Engineer: The target is the phosphoribosylformylglycinamidine synthase subunit PurS from a Chloroflexota bacterium.

Target sequence: MSETYLAHIRVYFKPGIHDPESETISRALGRLGFDQIASLSAGKFFDVNIEAGDADDASKIARQMCDTLLANPVIETYSVEIVD

Starting nanobody, numbered sequentially along the chain: EVQLLESGGGLVQPGGSLRLSCAASGRTRGLALTGWFRQAPGKGREFVATIDTALGSTYYGDSVKGRFTISRDNSKNTAYLQMNSLRAEDTAVYYCAASRVFDHEFDPLDIYKYWGQGTQVTVSS

Analyst: All structures and binding outcomes here come from a predictive model, not from measurement.

Engineer: The first step swaps the binder's V to I at position 101, in CDR3. Does predicted binding go down?

Analyst: No, it stays about level. Both side chains rest against the target's E81, and the extra carbon finds no new partner. The starting design remains the current lead.

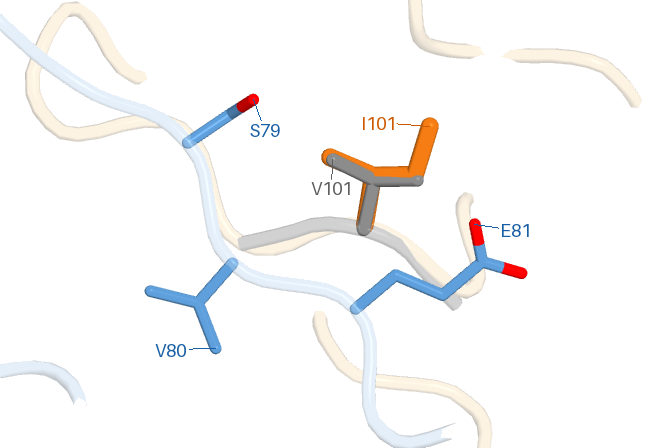
V to I at position 101 beside target S79, V80 and E81, with the old side chain gray, the new one orange and target residues blue. Throughout, dashed lines are the polar contacts of just the one model drawn; some don't hold up in repeat predictions, and the text doesn't count them.

Engineer: Does F to M at position 102, also in CDR3, outperform the current lead?

Analyst: No, it is predicted to bind far worse. F102 lies against the target's R63 and Y78, and its backbone hydrogen-bonds to that of target V80. With methionine there is no reliable pose, so its contacts can't be read. A flexible chain may be a poor substitute for a flat ring between arginine and tyrosine.

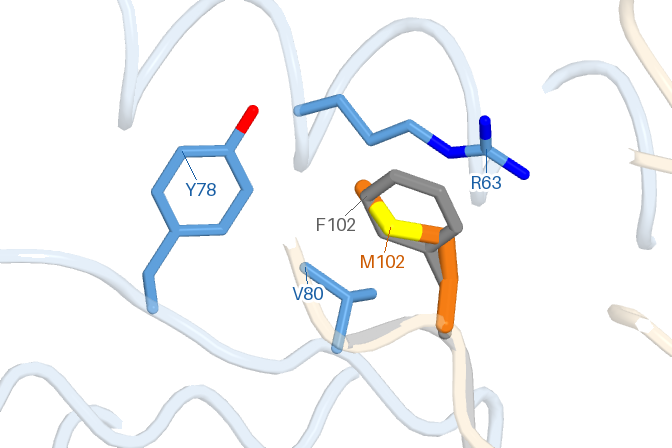
F to M at position 102, with target R63, Y78 and V80.

Engineer: Does E to L at position 105 in CDR3 leave binding unchanged?

Analyst: Yes, the prediction hardly moves. Glutamate touches the target's P15 and T77 and hydrogen-bonds to T77. Leucine keeps both contacts without the bond, which suggests that bond is dispensable. E105 stays.

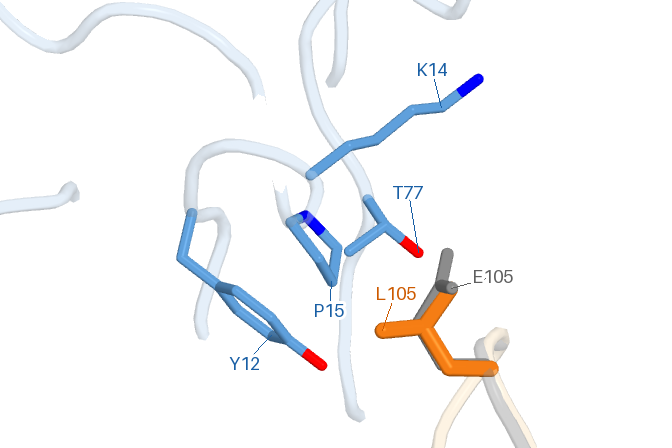
E to L at position 105, with target Y12, K14, P15 and T77.

Engineer: Where does I to L at position 111 in CDR3 stand against the current lead?

Analyst: Ahead in predicted binding, so it becomes the current lead. Neither residue makes lasting contact with the target. Elsewhere, binder F102 loses its contact with target Y78, H104 its backbone hydrogen bond to Y78, and E105 its hydrogen bond to target T77. The contacts don't explain the gain, though leucine might alter how the loop settles.

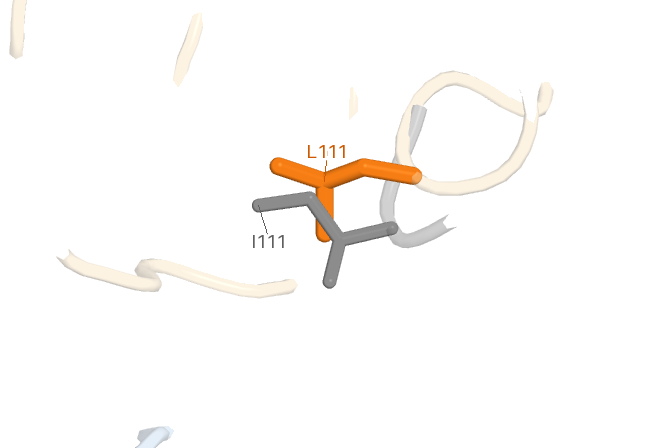
I to L at position 111, with no target residue near enough to draw.

Engineer: With L111 in place, does R to L at position 27 in CDR1 lower predicted binding?

Analyst: No, it holds about level. Arginine forms a salt bridge with the target's D84, whereas leucine has no stable partner. That bridge seems to contribute little, as is common for exposed charge pairs. R27 stays.

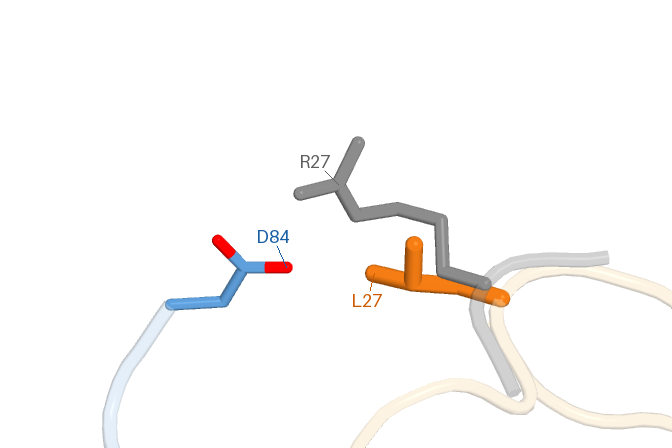
R to L at position 27, with target D84.

Engineer: Does V to I at position 101 outperform the current lead on this new background?

Analyst: No, they are predicted to perform alike. Either residue again touches target E81, so valine stays.

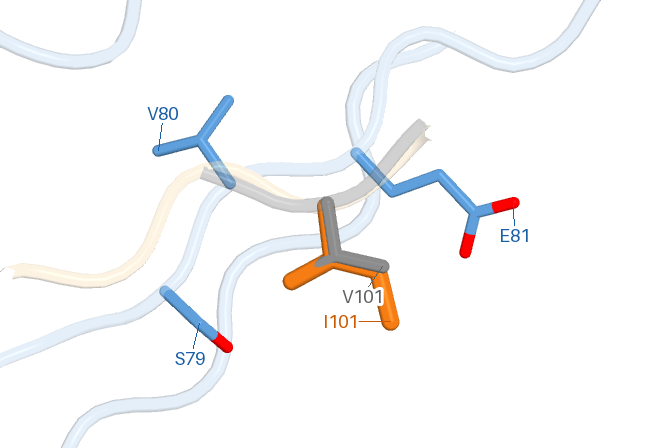
V to I at position 101, with target S79, V80 and E81.

Engineer: Does A to H at position 54 in CDR2 leave binding unchanged?

Analyst: No, predicted binding goes down. Alanine sits against D56 and K60 on a target helix. Histidine keeps those contacts and adds hydrogen bonds to target D56 and R63, but binder L55 loses touch with K60. Elsewhere, the binder's G30 backbone bonds to D56, F102 regains target Y78, and D103 pairs with target R10. The larger ring may shift the binder at a cost these additions don't repay.

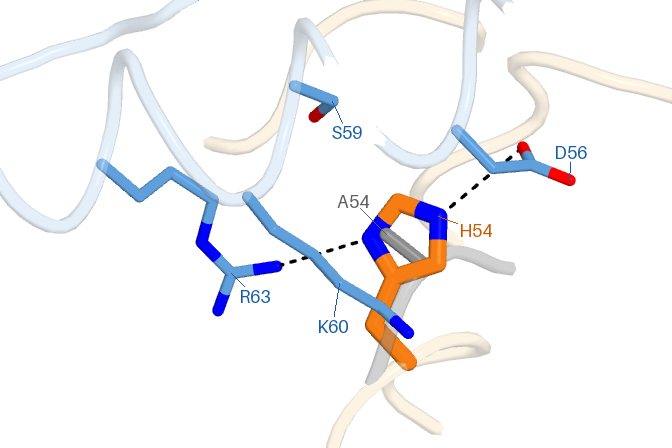
A to H at position 54, with target D56, S59, K60 and R63.

Engineer: Where does A to Q at position 54 stand?

Analyst: Behind the current lead in the prediction. Glutamine hydrogen-bonds to target S59 and R63 and still touches K60, but no longer rests on D56. Binder L55 shifts from K60 to R63, binder R29 forms a salt bridge with target D54, and the G30 backbone again bonds to D56. Once more, added polar contacts bring no benefit.

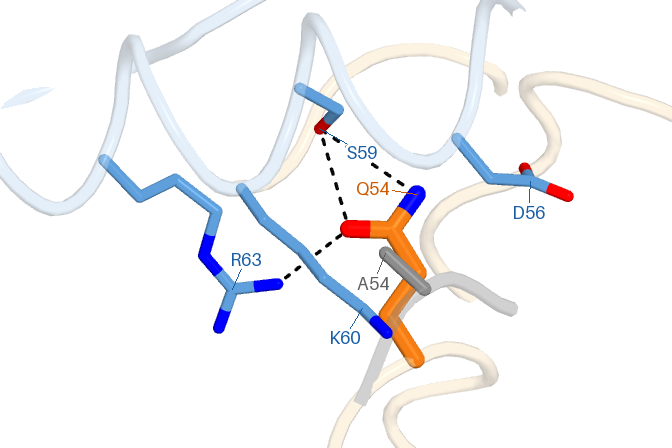
A to Q at position 54, with target D56, S59, K60 and R63.

Engineer: Does predicted binding go down with the smaller swap, A to S at position 54?

Analyst: Yes, it goes down. Serine trades alanine's snug contact with target D56 and K60 for a hydrogen bond to D56. Since it is small, bulk alone can't explain all three results. Each replacement is polar and must shed water to fit here, so I infer that a small nonpolar group suits this spot. A54 stays.

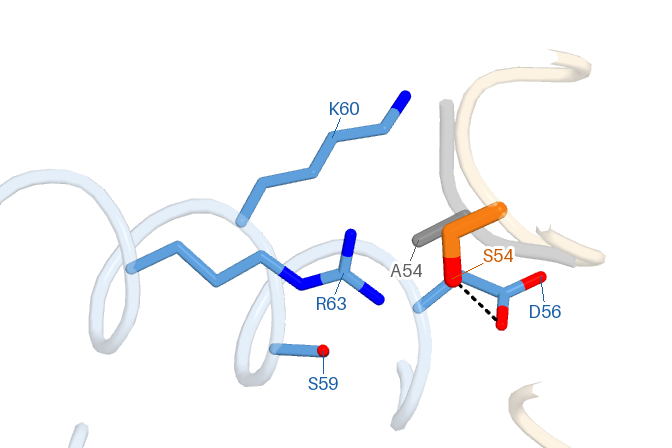
A to S at position 54, with target D56, S59, K60 and R63.

Engineer: Does R to W at position 27 outperform the current lead?

Analyst: No, their predicted binding is similar. Tryptophan only grazes target D84, giving up the salt bridge at no clear cost, as leucine did. The position looks tolerant, and R27 stays.

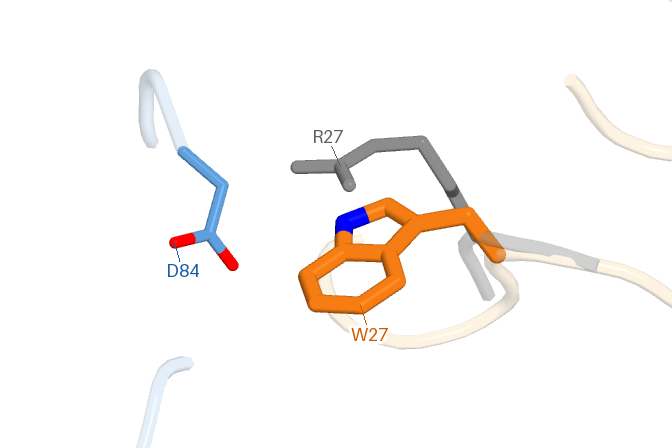
R to W at position 27, with target D84.

Engineer: Does F to P at position 106 in CDR3 leave binding unchanged?

Analyst: No, predicted binding falls sharply. Neither residue holds a contact with the target. Binder A54 loses target D56, while R29 gains a salt bridge to target D54, F102 touches target Y78, and H104 hydrogen-bonds to it. Those changes don't readily explain so large a drop. Proline restricts the backbone and removes an aromatic ring, either of which could disturb the loop's shape.

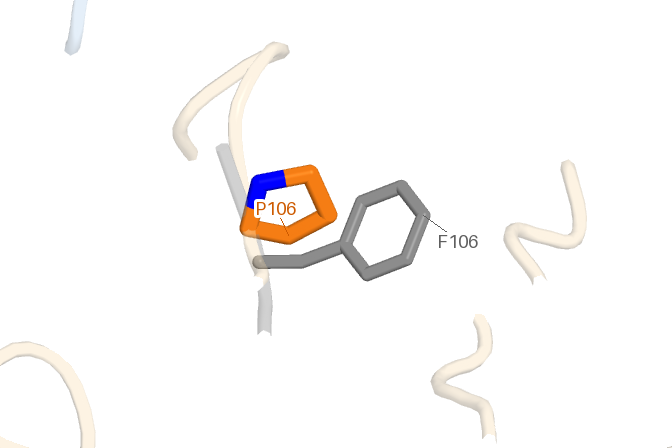
F to P at position 106, with no target residue near enough to draw.

Engineer: Where does L to Y at position 55 in CDR2 stand?

Analyst: Ahead in predicted binding, and it becomes the current lead. Leucine touches only the target's K60, while tyrosine reaches both K60 and R63. An aromatic face can lie along these long side chains and interact favorably with their positive charges, which plausibly accounts for the gain.

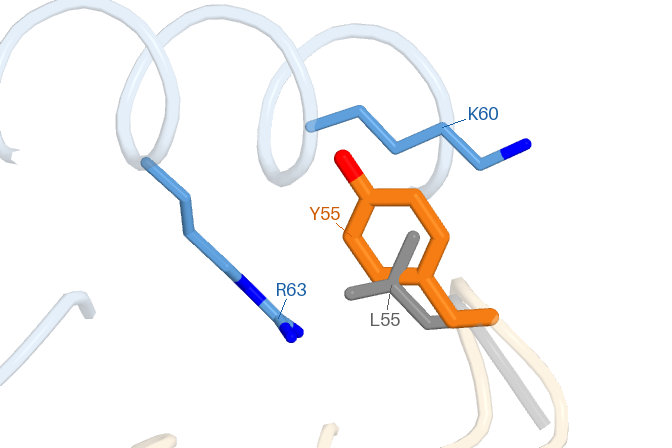
L to Y at position 55, with target K60 and R63.

Engineer: With Y55 carried forward, does V to I at position 101 reduce predicted binding?

Analyst: No, it is level again. The contact is still with target E81, and the added bulk seems neither useful nor harmful. V101 stays.

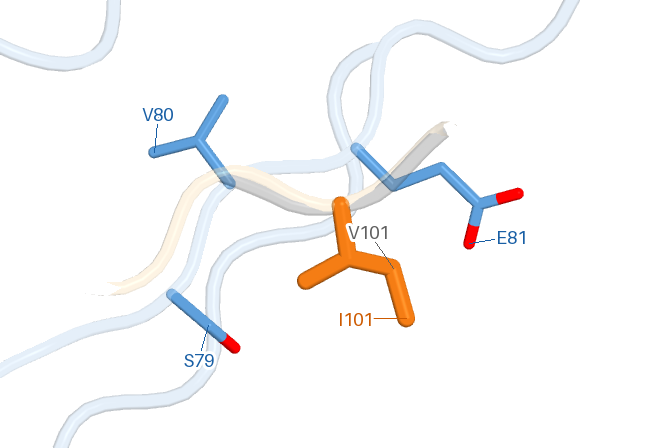
V to I at position 101, with target S79, V80 and E81.

Engineer: Does H to E at position 104 in CDR3 outperform the current lead?

Analyst: No, it is predicted to underperform by a wide margin. Histidine rests against target Y78. Glutamate does too, adding a backbone hydrogen bond with Y78 and a hydrogen bond to target T77, but it brings a negative charge close to target D67. Binder F102 gains Y78, while R29 loses a salt bridge to target E3 and A54 loses target D56. Repulsion from D67 is a likely cause of the drop.

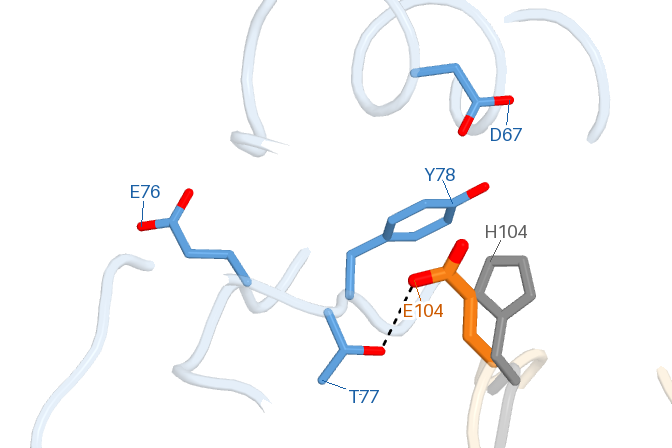
H to E at position 104, with target D67, E76, T77 and Y78.

Engineer: Does G to T at position 30 in CDR1 leave binding unchanged?

Analyst: No, predicted binding goes up, making this the current lead. Glycine only brushes the target's A55 and I82. Threonine settles against target I82 and D84, and binder R100 gains a salt bridge with D84. A short branched side chain probably fills space that glycine leaves empty, and it may also steady the loop.

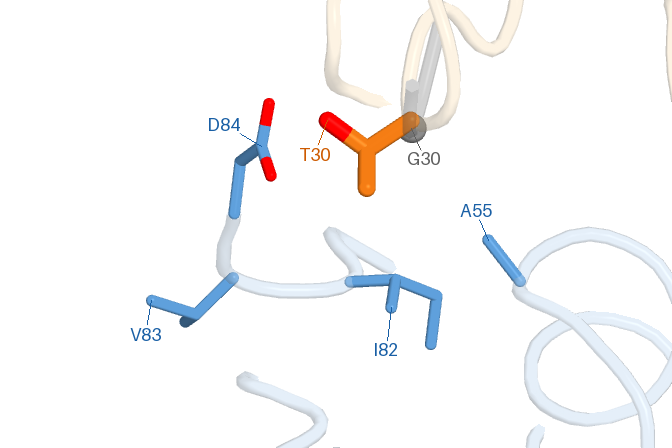
G to T at position 30, with target A55, I82, V83 and D84.

Engineer: Where does D to Y at position 103 in CDR3 stand against that lead?

Analyst: Behind it in predicted binding. Aspartate hydrogen-bonds to target Y12 and touches S79, while tyrosine keeps only the S79 contact. Binder F102 and the H104 backbone regain target Y78, and E105 exchanges target P15 for a salt bridge with K14. These gains apparently don't offset losing a compact hydrogen-bond acceptor beside Y12. D103 stays.

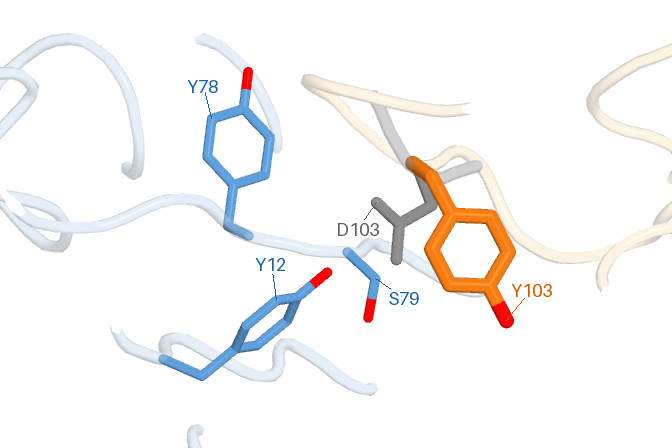
D to Y at position 103, with target Y12, Y78 and S79.

Engineer: Does predicted binding go down after F to Y at position 102?

Analyst: Yes, it goes down. Tyrosine keeps the contact with target R63 and the backbone bond to V80, and it also touches Y78, so the contacts don't explain the loss. Its hydroxyl may be poorly accommodated. Together with the methionine result, this suggests the site prefers a plain aromatic ring.

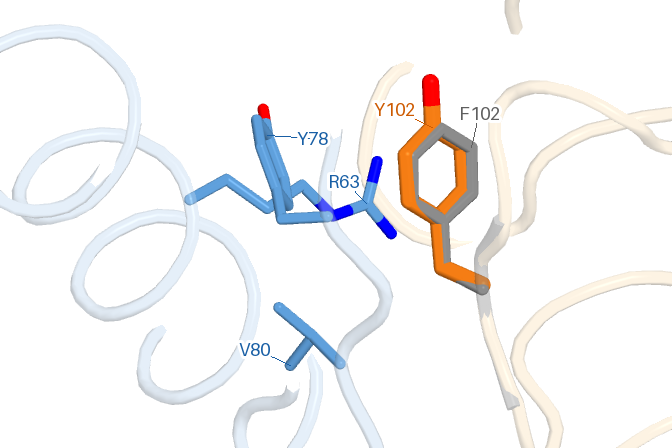
F to Y at position 102, with target R63, Y78 and V80.

Engineer: Does D to T at position 52 in CDR2 outperform the current lead?

Analyst: No, it is predicted to bind much worse. Aspartate forms a salt bridge with target R63, which neutral threonine hardly reaches. Binder A54 loses target D56 and gains a backbone hydrogen bond to K60, and F102 regains target Y78. Unlike the bridge at position 27, this one appears essential, perhaps because it holds R63 where binder Y55 and F102 can lie against it.

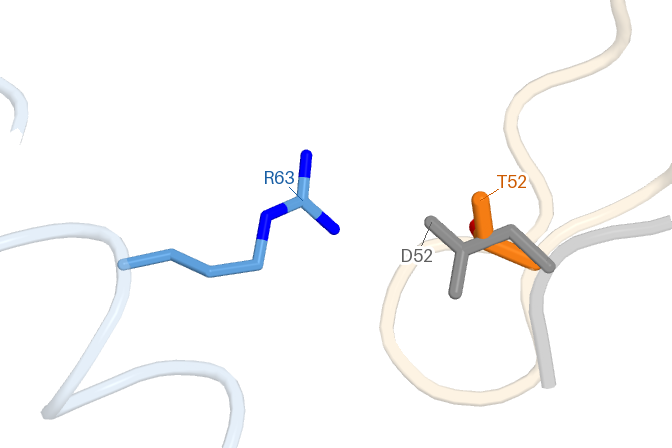
D to T at position 52, with target R63.

Engineer: Which design comes out best overall?

Analyst: The one combining I to L at position 111, L to Y at position 55 and G to T at position 30. It is predicted to bind far better than the start, with a confidently modelled interface.

Final sequence: EVQLLESGGGLVQPGGSLRLSCAASGRTRTLALTGWFRQAPGKGREFVATIDTAYGSTYYGDSVKGRFTISRDNSKNTAYLQMNSLRAEDTAVYYCAASRVFDHEFDPLDLYKYWGQGTQVTVSS

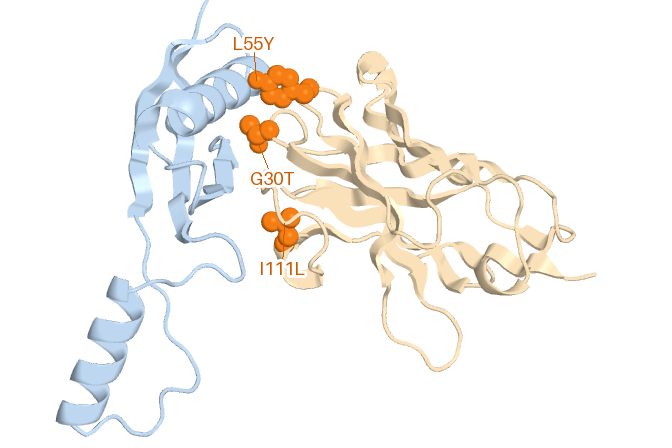
The final complex, with the target pale blue, the binder pale orange and the side chains that differ from the start as orange spheres.

Engineer: What does this target want from a binder?

Analyst: The predictions favor a binder built around the target's R63, with an aspartate at position 52 to pair with it, and tyrosine at 55 and phenylalanine at 102 to lie against it. A small nonpolar alanine at 54 suits the helix surface at target D56 and K60. Along the target's strands, they favor the backbone bond from binder 102 to V80, aspartate at 103 for Y12, histidine at 104 against Y78, and threonine at 30 against I82 and D84. Away from the target, leucine is preferred to isoleucine at 111, and binder positions 27, 101 and 105 tolerate the swaps tried.

They disfavor polar side chains at binder position 54, a negative charge at 104 near target D67, proline at 106, and giving up D52, F102 or D103. Extra hydrogen bonds alone are no guide, since several designs that gain them are predicted to bind worse.